A binder for this site on RuvA, a subunit of the bacterial Holliday junction branch migration complex, faces a mixed chemical surface. Leucines and other aliphatic side chains lie among acidic, basic and neutral polar groups on a mostly helical patch, so the binder has to reconcile groups that shun water with neighbours that are costly to remove from it.

The target sequence is: MIGYLSGILLHKTPQGVTVDVNGVGYDVVVPLSTFYNLPDVGGRVRLFIHTHVREDALVLFGFQSPLEKQIFLMLTSVSGIGPRLSINILSGIGPDKLLDAVAKGDSARLQAIPGIGRKIAERIALELREKARRISDAEDDRQTAASKVEGAVRDDALSALVNLGYASKAARNALEKTIARMGDAGLETLIREALRII

The starting design is a 90-residue minibinder: SPLSPWGMSPEYDRRLERGVRQAVEGLRRVARRVGTPLAADLLREAERAQREMRAGRMSPEDARVAILLIMRRLPKEQQRQVAAEYRRLQ

Predicted structure:
Amino acid sequence: MIGYLSGILLHKTPQGVTVDVNGVGYDVVVPLSTFYNLPDVGGRVRLFIHTHVREDALVLFGFQSPLEKQIFLMLTSVSGIGPRLSINILSGIGPDKLLDAVAKGDSARLQAIPGIGRKIAERIALELREKARRISDAEDDRQTAASKVEGAVRDDALSALVNLGYASKAARNALEKTIARMGDAGLETLIREALRII
Amino acid sequence: SPLSPWGMSPEYDRRLERGVRQAVEGLRRVARRVGTPLAADLLREAERAQREMRAGRMSPEDARVAILLIMRRLPKEQQRQVAAEYRRLQ
């Protein structure tokens, strides 16, 4: 079972991509939204993988986040929803909006998704509501933890700048401006961008 | 002013070059005073970044960032000592 790939993007079409991992080319089917977010050919790509095995085929489905993969697996668990339809659903609506619609049982909103008719929308709303709520709750918990980590990274960047002779007020001001402009960033990036404006 | 090969103003690059020089000297003073293997190793890393900058293989910005990250690997008391030396050298 292949669960993750990290390599160089060799070929990129809306129908699928090819990832070179140390000389092995993996063909991967991705949602259209993932396709548009991938780098150009020659760029590094990291994908979370679901290995779909049939009697005479092995197909890799790829996602940019564990959340997208989890939603894909949730969708494919419903009778009448196969892997290709699940990819099309994720191509037509972002994972957060899809999860919200399913958790609320919003059948009308689900029907607006290409490839979903009334019967499938009602089945999704009935069968997946509780699972979607559990996924949504776990994602909220991760978001809260990530916010604490962001504060820690900001404090680390401030400490680094102050400990090497920058005035605390100037360093704090530069970091606040950087975070307002860029949002989440790693320690090195925050320091680099703050140096440009301090 | 025209941009440097690194895409920044020459004034920005010169400011960061001075910062690299002063930080390496401050670290050298503290490393001599505390005499620990860690401080000696970190000084060698900072001196390498400075050499790469002077040779034109590393931008002044990259060198300054590298030194800031190197400094964080010191015990906090030693970080404070380097900061004091850095301010004195300005």
């Amino acid at each position: 079972m292949i669960g993750y790939l990290s390599g160089i993007l060799l070929h990129k079409t809306p129908q699928g991509v090819t990832v070179d991992v140390n000389g092995v080319g993996y063909d991967v089917v991705v949602p259209l939204s993932t396709f548009y977010n991938l780098p150009d050919v020659g760029g590094r790509v990291r994908l979370f993988i679901h290995t779909h095995v049939r009697e005479d085929a092995l197909v890799l489905f790829g996602f940019q986040s564990p959340l997208e993969k989890q939603i894909f697996l949730m969708l494919t668990s419903v009778s009448g929803i196969g892997p290709r339809l699940s990819i099309n659903i994720l191509s037509g609506i972002g994972p957060d909006k899809l999860l919200d619609a399913v958790a609320k049982g919003d059948s009308a909103r689900l029907q607006a998704i290409p490839g979903i008719g009334r019967k499938i929308a009602e089945r999704i709303a009935l069968e997946l509501r509780e699972k979607a709520r559990r996924i949504s709750d776990a994602e909220d918990d991760r978001q809260t933890a990530a916010s604490k980590v962001e504060g820690a990274v900001r404090d680390d960047a401030l400490s680094a700048l102050v400990n090497l002779g920058y005035a605390s007020k100037a360093a704090r001001n530069a970091l606040e401006k950087t975070i307002a402009r860029m949002g989440d960033a790693g320690l090195e990036t925050l320091i680099r961008e703050a140096l440009r404006i301090i | 002013s025209p941009l440097s090969p690194w895409g920044m103003s020459p004034e920005y690059d010169r400011r960061l070059e001075r910062g690299v020089r002063q930080a390496v000297e401050g670290l050298r003073r503290v490393a001599r005073r505390v005499g620990t293997p860690l401080a000696a190793d970190l000084l060698r890393e900072a001196e390498r970044a400075q050499r790469e900058m002077r040779a034109g293989r590393m931008s002044p910005e990259d060198a300054r960032v590298a030194i800031l990250l190197i400094m964080r690997r010191l015990p906090k008391e030693q970080q404070r000592q380097v900061a004091a030396e850095y301010r004195r050298l300005q």

All structures and outcomes here are computed predictions, untested by experiment. Every mutation is in the binder, and residues numbered above 90 belong to the target.

In our computational screen, p.Arg72Leu is predicted to strengthen binding over the starting design. Arg72, in binder helix 3, forms a salt bridge with target Asp156 and also lies against Ala160 and Leu187. Leucine gives up the salt bridge but touches all three residues, while binder Ala23 and Leu68 gain nonpolar contacts. This spot probably rewards hydrophobic cover more than charge pairing. The mutant becomes the running best.

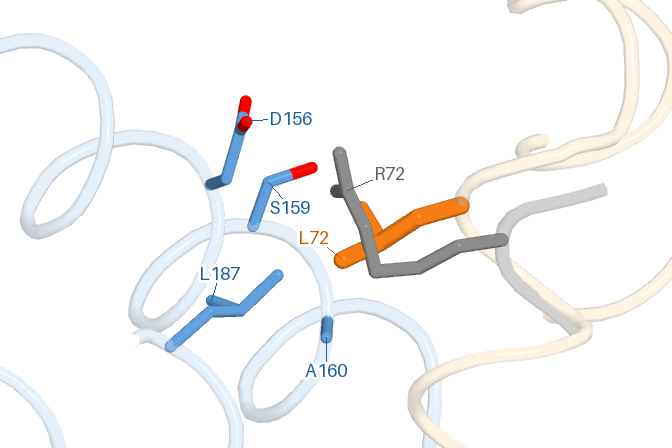
Close-up of p.Arg72Leu, with the old side chain gray, the new one orange and target Asp156, Ser159, Ala160 and Leu187 blue. Each close-up shows one of several predicted models, with close polar atoms joined by dashes; a bond that most other predictions lack is treated as absent in the text.

The likely effect of p.Met71Ala is that binding gets much weaker. Met71, also in helix 3, rests against target Leu164. Alanine hardly reaches that residue, and the binder adopts a different pose, which suggests that side-chain bulk here helps seat the helix. Met71 stays.

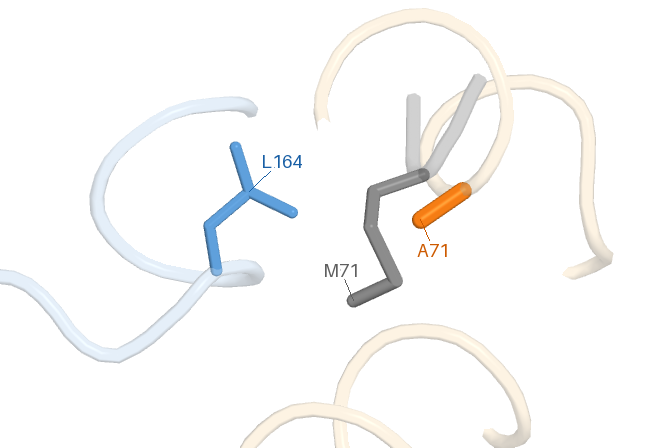
The p.Met71Ala site beside target Leu164, with the old binder laid onto the new pose.

The modelled interaction between the target and the p.Arg64Leu variant benefits. Arg64 in helix 3 hydrogen-bonds to the backbone of target Leu164 and touches Leu195, whereas leucine nestles against both. Binder Arg15 also gains hydrogen bonds to Tyr166 and the Leu195 backbone, although Ala23 and Leu68 lose some contacts. An aliphatic side chain plausibly suits the two target leucines better than a charged one. Leu64 is carried forward.

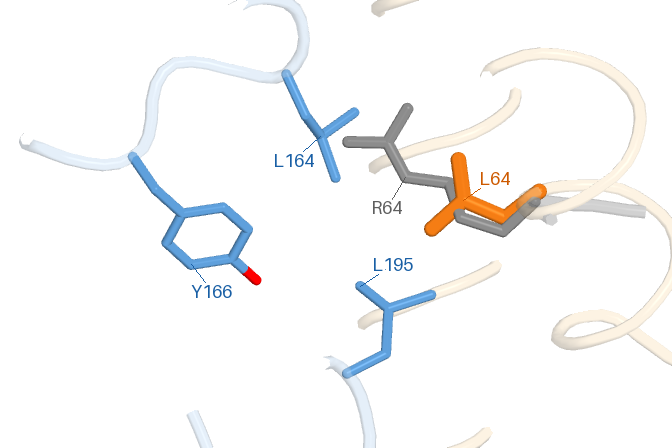
The p.Arg64Leu site with target Leu164, Tyr166 and Leu195.

When p.Val65Ile is introduced into the running best, predicted binding is essentially unchanged. Either side chain at this helix 3 position lies against target Glu188 and Arg192. Isoleucine also reaches Leu195, but binder Leu69 loses touch with Glu188, and the two changes may cancel. The running best keeps valine.

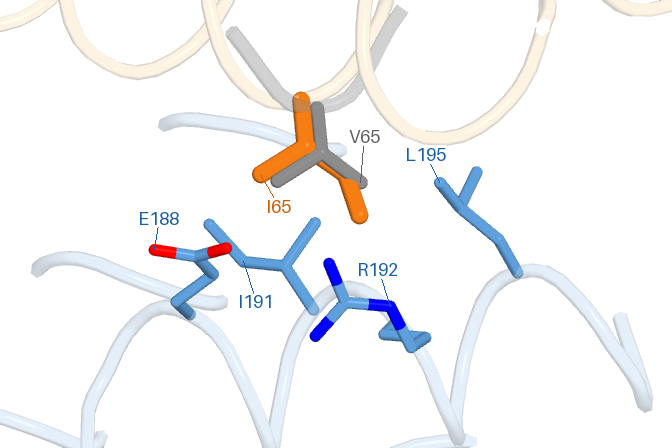
The p.Val65Ile site with target Glu188, Ile191, Arg192 and Leu195.

In the screen, p.Glu61Lys is predicted to weaken binding severely. Glu61 in helix 3 forms salt bridges with target Arg192 and Arg196, which lysine only grazes. Binder Met8 and Tyr12 also lose their packing in this area, though Tyr12 gains a hydrogen bond to the Leu195 backbone. Replacing attraction with repulsion beside two arginines is the probable cause. Glu61 stays.

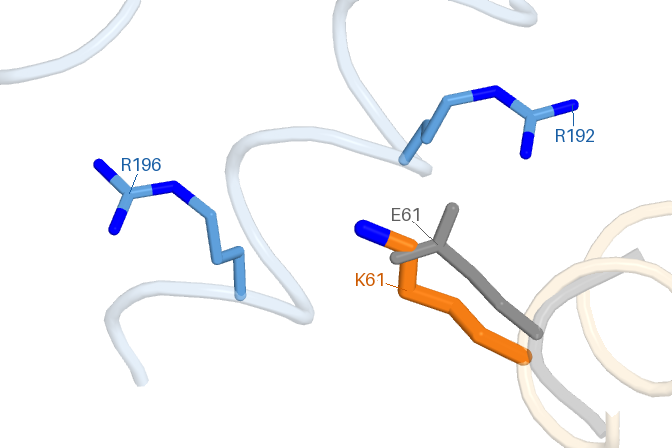
The p.Glu61Lys site with target Arg192 and Arg196.

The expected effect of p.Met8Leu + p.Val65Ile + p.Leu68Ala is stronger binding. Leu8, in a loop near the binder's N-terminus, touches target Arg196 as methionine does. Ile65 again reaches Leu195, while alanine at position 68 in helix 3 keeps the Leu164 contact and gives up Ala160. Binder Leu69 and Ala83 each lose a contact too. Since p.Val65Ile is neutral alone, the gain presumably involves one or both of its partners, but the contacts do not reveal how. All three mutations enter the running best.

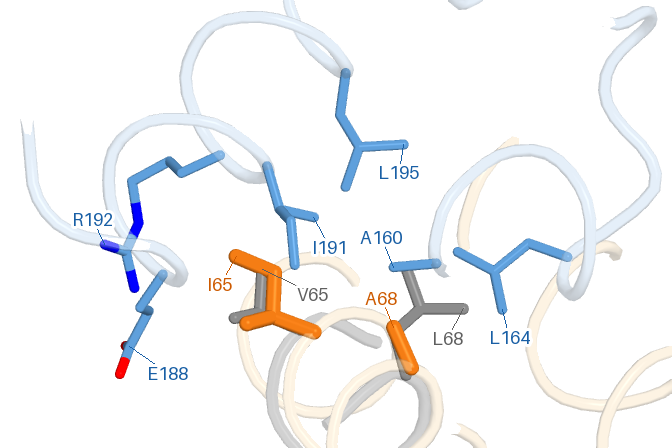
The p.Val65Ile + p.Leu68Ala sites with target Ala160, Leu164, Glu188, Ile191, Arg192 and Leu195.

The interaction with the p.Tyr86Val variant is predicted to benefit. Tyrosine and valine at this helix 4 position both cover target Leu164 and Gly165. With valine, binder Arg87 also meets Gly165, and Gln90 hydrogen-bonds to its backbone. The smaller side chain may let the end of the binder settle closer to this target loop. Val86 is carried forward.

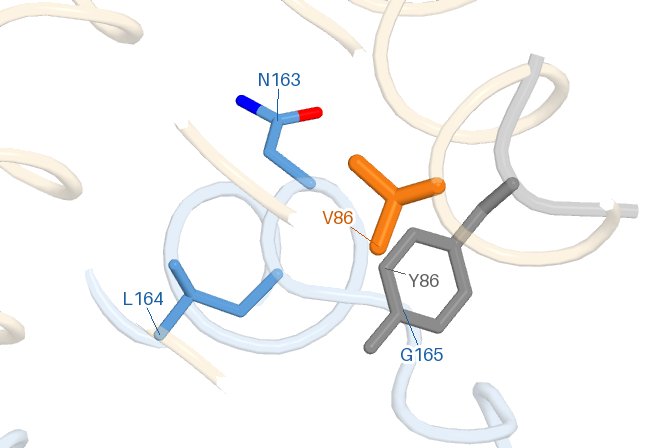
The p.Tyr86Val site with target Asn163, Leu164 and Gly165.

Introducing p.Gln90Tyr into the running best leaves computed binding about the same. Gln90, the binder's C-terminal residue, hydrogen-bonds to the backbone of target Gly165, while tyrosine finds no lasting partner. That bond seems to be worth little, perhaps because water readily replaces it at a chain end. Gln90 stays.

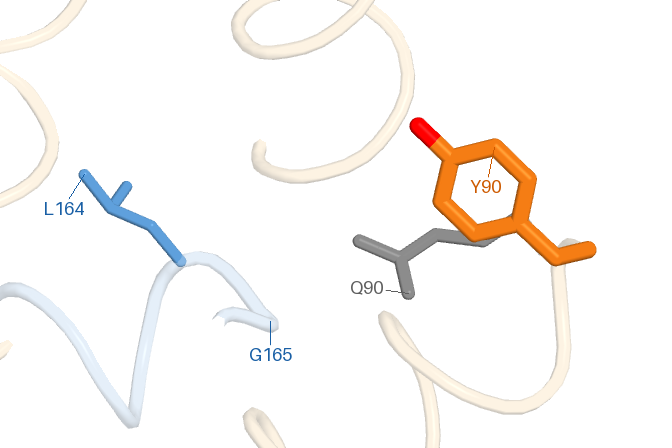
The p.Gln90Tyr site with target Leu164 and Gly165.

In the screen, p.Gln22Leu + p.Ala55Arg + p.Lys76Pro is predicted to leave binding unchanged. The positions lie in binder helices 1, 2 and 4, respectively. None engages the target consistently before or after mutation, which probably explains the indifference. The mutations are not kept.

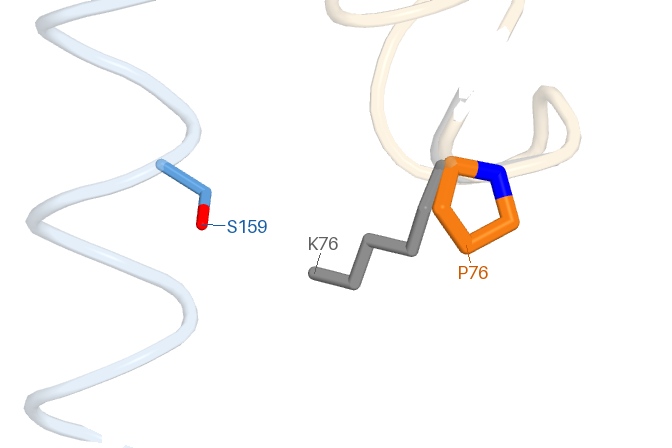
The p.Lys76Pro site with target Ser159.

With p.Gln90Thr, binding is likely to be neither stronger nor weaker. The shorter threonine loses the hydrogen bond to target Gly165 and makes no stable contact in its place, again suggesting that the bond is dispensable. The running best stands.

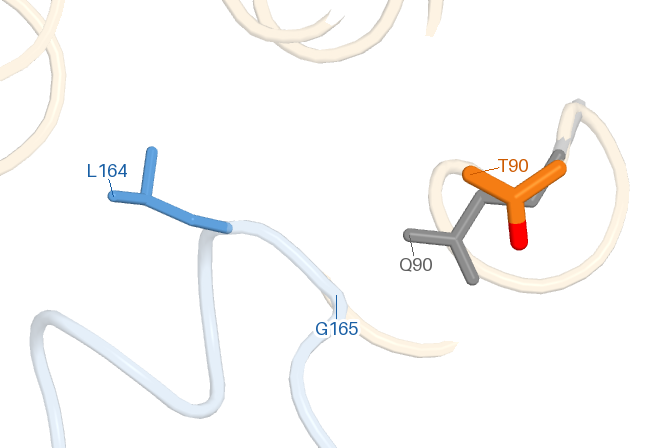
The p.Gln90Thr site with target Leu164 and Gly165.

The modelled interaction between the target and the p.Val86Ile variant is largely unaffected. Isoleucine keeps valine's contact with target Leu164 but not with Gly165, and binder Gln90 loses its hydrogen bond. Binder Ala83 shifts from Val162 to Asn163. Either branched aliphatic residue seems adequate to cover Leu164, and Val86 is retained.

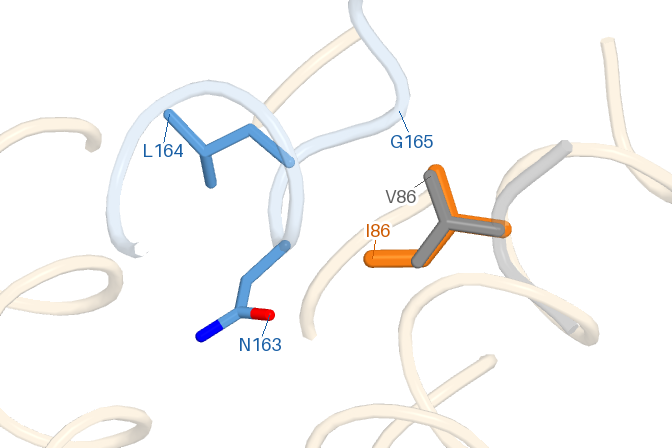
The p.Val86Ile site with target Asn163, Leu164 and Gly165.

When p.Met71Ile is introduced, predicted binding stays much as it is. In the running best, Met71 touches target Asn163 and Leu164, while isoleucine touches only Asn163. Set beside the alanine mutant, which has an earlier background, this suggests that nonpolar bulk matters more here than the Leu164 contact itself. Methionine is kept.

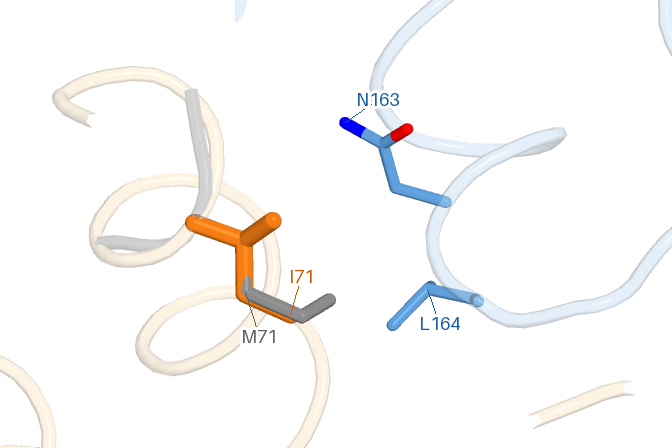
The p.Met71Ile site with target Asn163 and Leu164.

The screen predicts that p.Lys76Tyr leaves binding unchanged. Neither lysine nor tyrosine at this helix 4 position holds a contact with the target, so exchanging a charge for an aromatic ring apparently matters little to the interface. Lys76 stays.

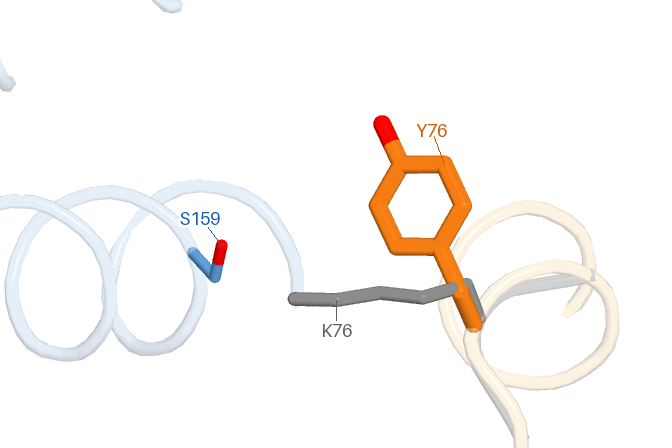
The p.Lys76Tyr site with target Ser159.

The likely effect of p.Met53Glu + p.Ala55Arg + p.Met71Leu is that binding gets neither stronger nor weaker. Positions 53 and 55 in helix 2 have no persistent target contact in either form. Leu71, like isoleucine, keeps target Asn163 and loses Leu164, consistent with a need for bulk that several side chains can meet. None of these mutations is carried forward.

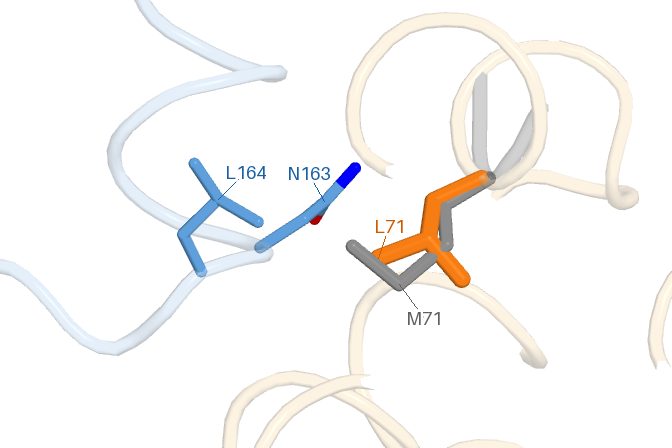
The p.Met71Leu site with target Asn163 and Leu164.

The computed interaction with the p.Ile65Tyr + p.Ala68Met + p.Leu72Ser variant suffers greatly. Along helix 3, Tyr65 and Met68 keep the old contacts and both reach target Ile191, with Met68 adding Ala160. Ser72, however, loses leucine's hold on Asp156, Ser159 and Ala160. Binder Leu69, Met71 and Ala83 also part from Leu187, Leu164 and Val162, respectively. Lost hydrophobic cover at 72, crowding at 65 and 68, or both could be responsible, and this mutant cannot separate them. The running best is unchanged.

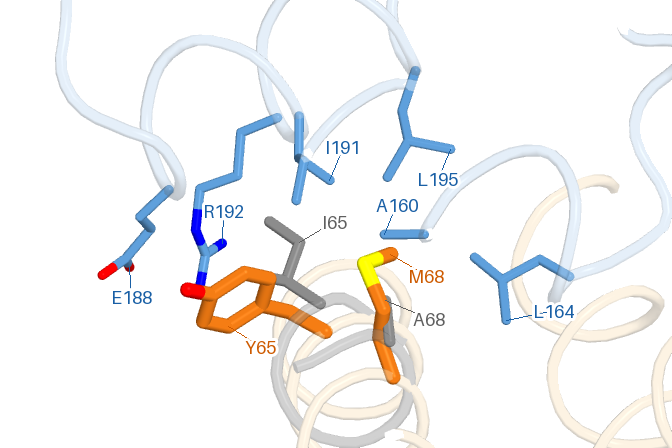
The p.Ile65Tyr + p.Ala68Met sites with target Ala160, Leu164, Glu188, Ile191, Arg192 and Leu195.

When p.Gln90Ser is introduced into the running best, binding is expected to remain about the same. Serine, like tyrosine and threonine, drops the hydrogen bond to target Gly165 and settles on no other partner, so this terminal side chain appears to contribute little. Gln90 stays.

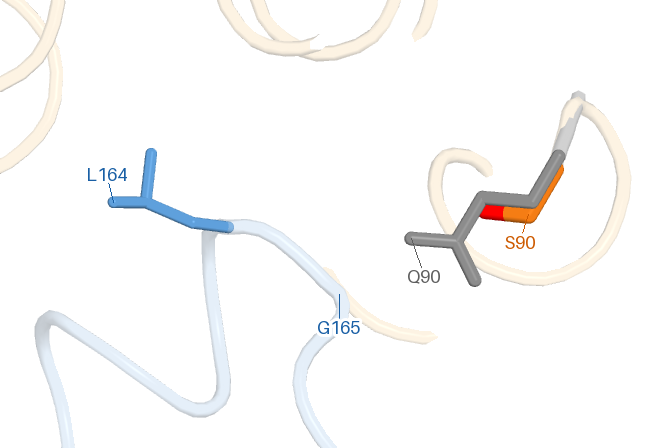
The p.Gln90Ser site with target Leu164 and Gly165.

The best design overall carries p.Met8Leu + p.Arg64Leu + p.Val65Ile + p.Leu68Ala + p.Arg72Leu + p.Tyr86Val. It is predicted to bind far better than the starting design, and its interface is modelled with confidence.

Its sequence is: SPLSPWGLSPEYDRRLERGVRQAVEGLRRVARRVGTPLAADLLREAERAQREMRAGRMSPEDALIAIALIMLRLPKEQQRQVAAEVRRLQ

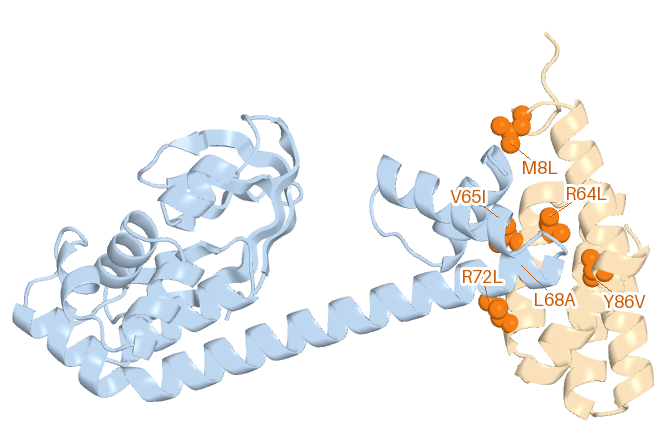
The whole final complex, with the target pale blue, the binder pale orange and side chains that differ from the start as orange spheres.

The predictions favor a binder whose helix 3 presents an aliphatic face with an acidic end. At that end, Glu61 pairs with target Arg192 and Arg196, and Asp62 adds a salt bridge to Arg192. Along the face, leucine is preferred to arginine at position 64, against target Leu164 and Leu195, and at position 72, against Asp156, Ser159 and Ala160, even at the price of a hydrogen bond or salt bridge. Position 71 appears to need a sizeable nonpolar residue such as methionine, isoleucine or leucine. Valine or isoleucine serves at 65, and alanine is accommodated at 68, though it is tested only in combination.

In helix 4, the predictions favor valine or isoleucine over tyrosine at position 86, beside target Leu164. Binder Tyr12, Arg15 and Gln79 supply further packing and hydrogen bonds whose worth is untested, while positions 22, 53, 55, 76 and 90 tolerate the substitutions tried. The changes to avoid are a positive charge at 61, truncation at 71, and large residues at 65 and 68 combined with a small polar one at 72.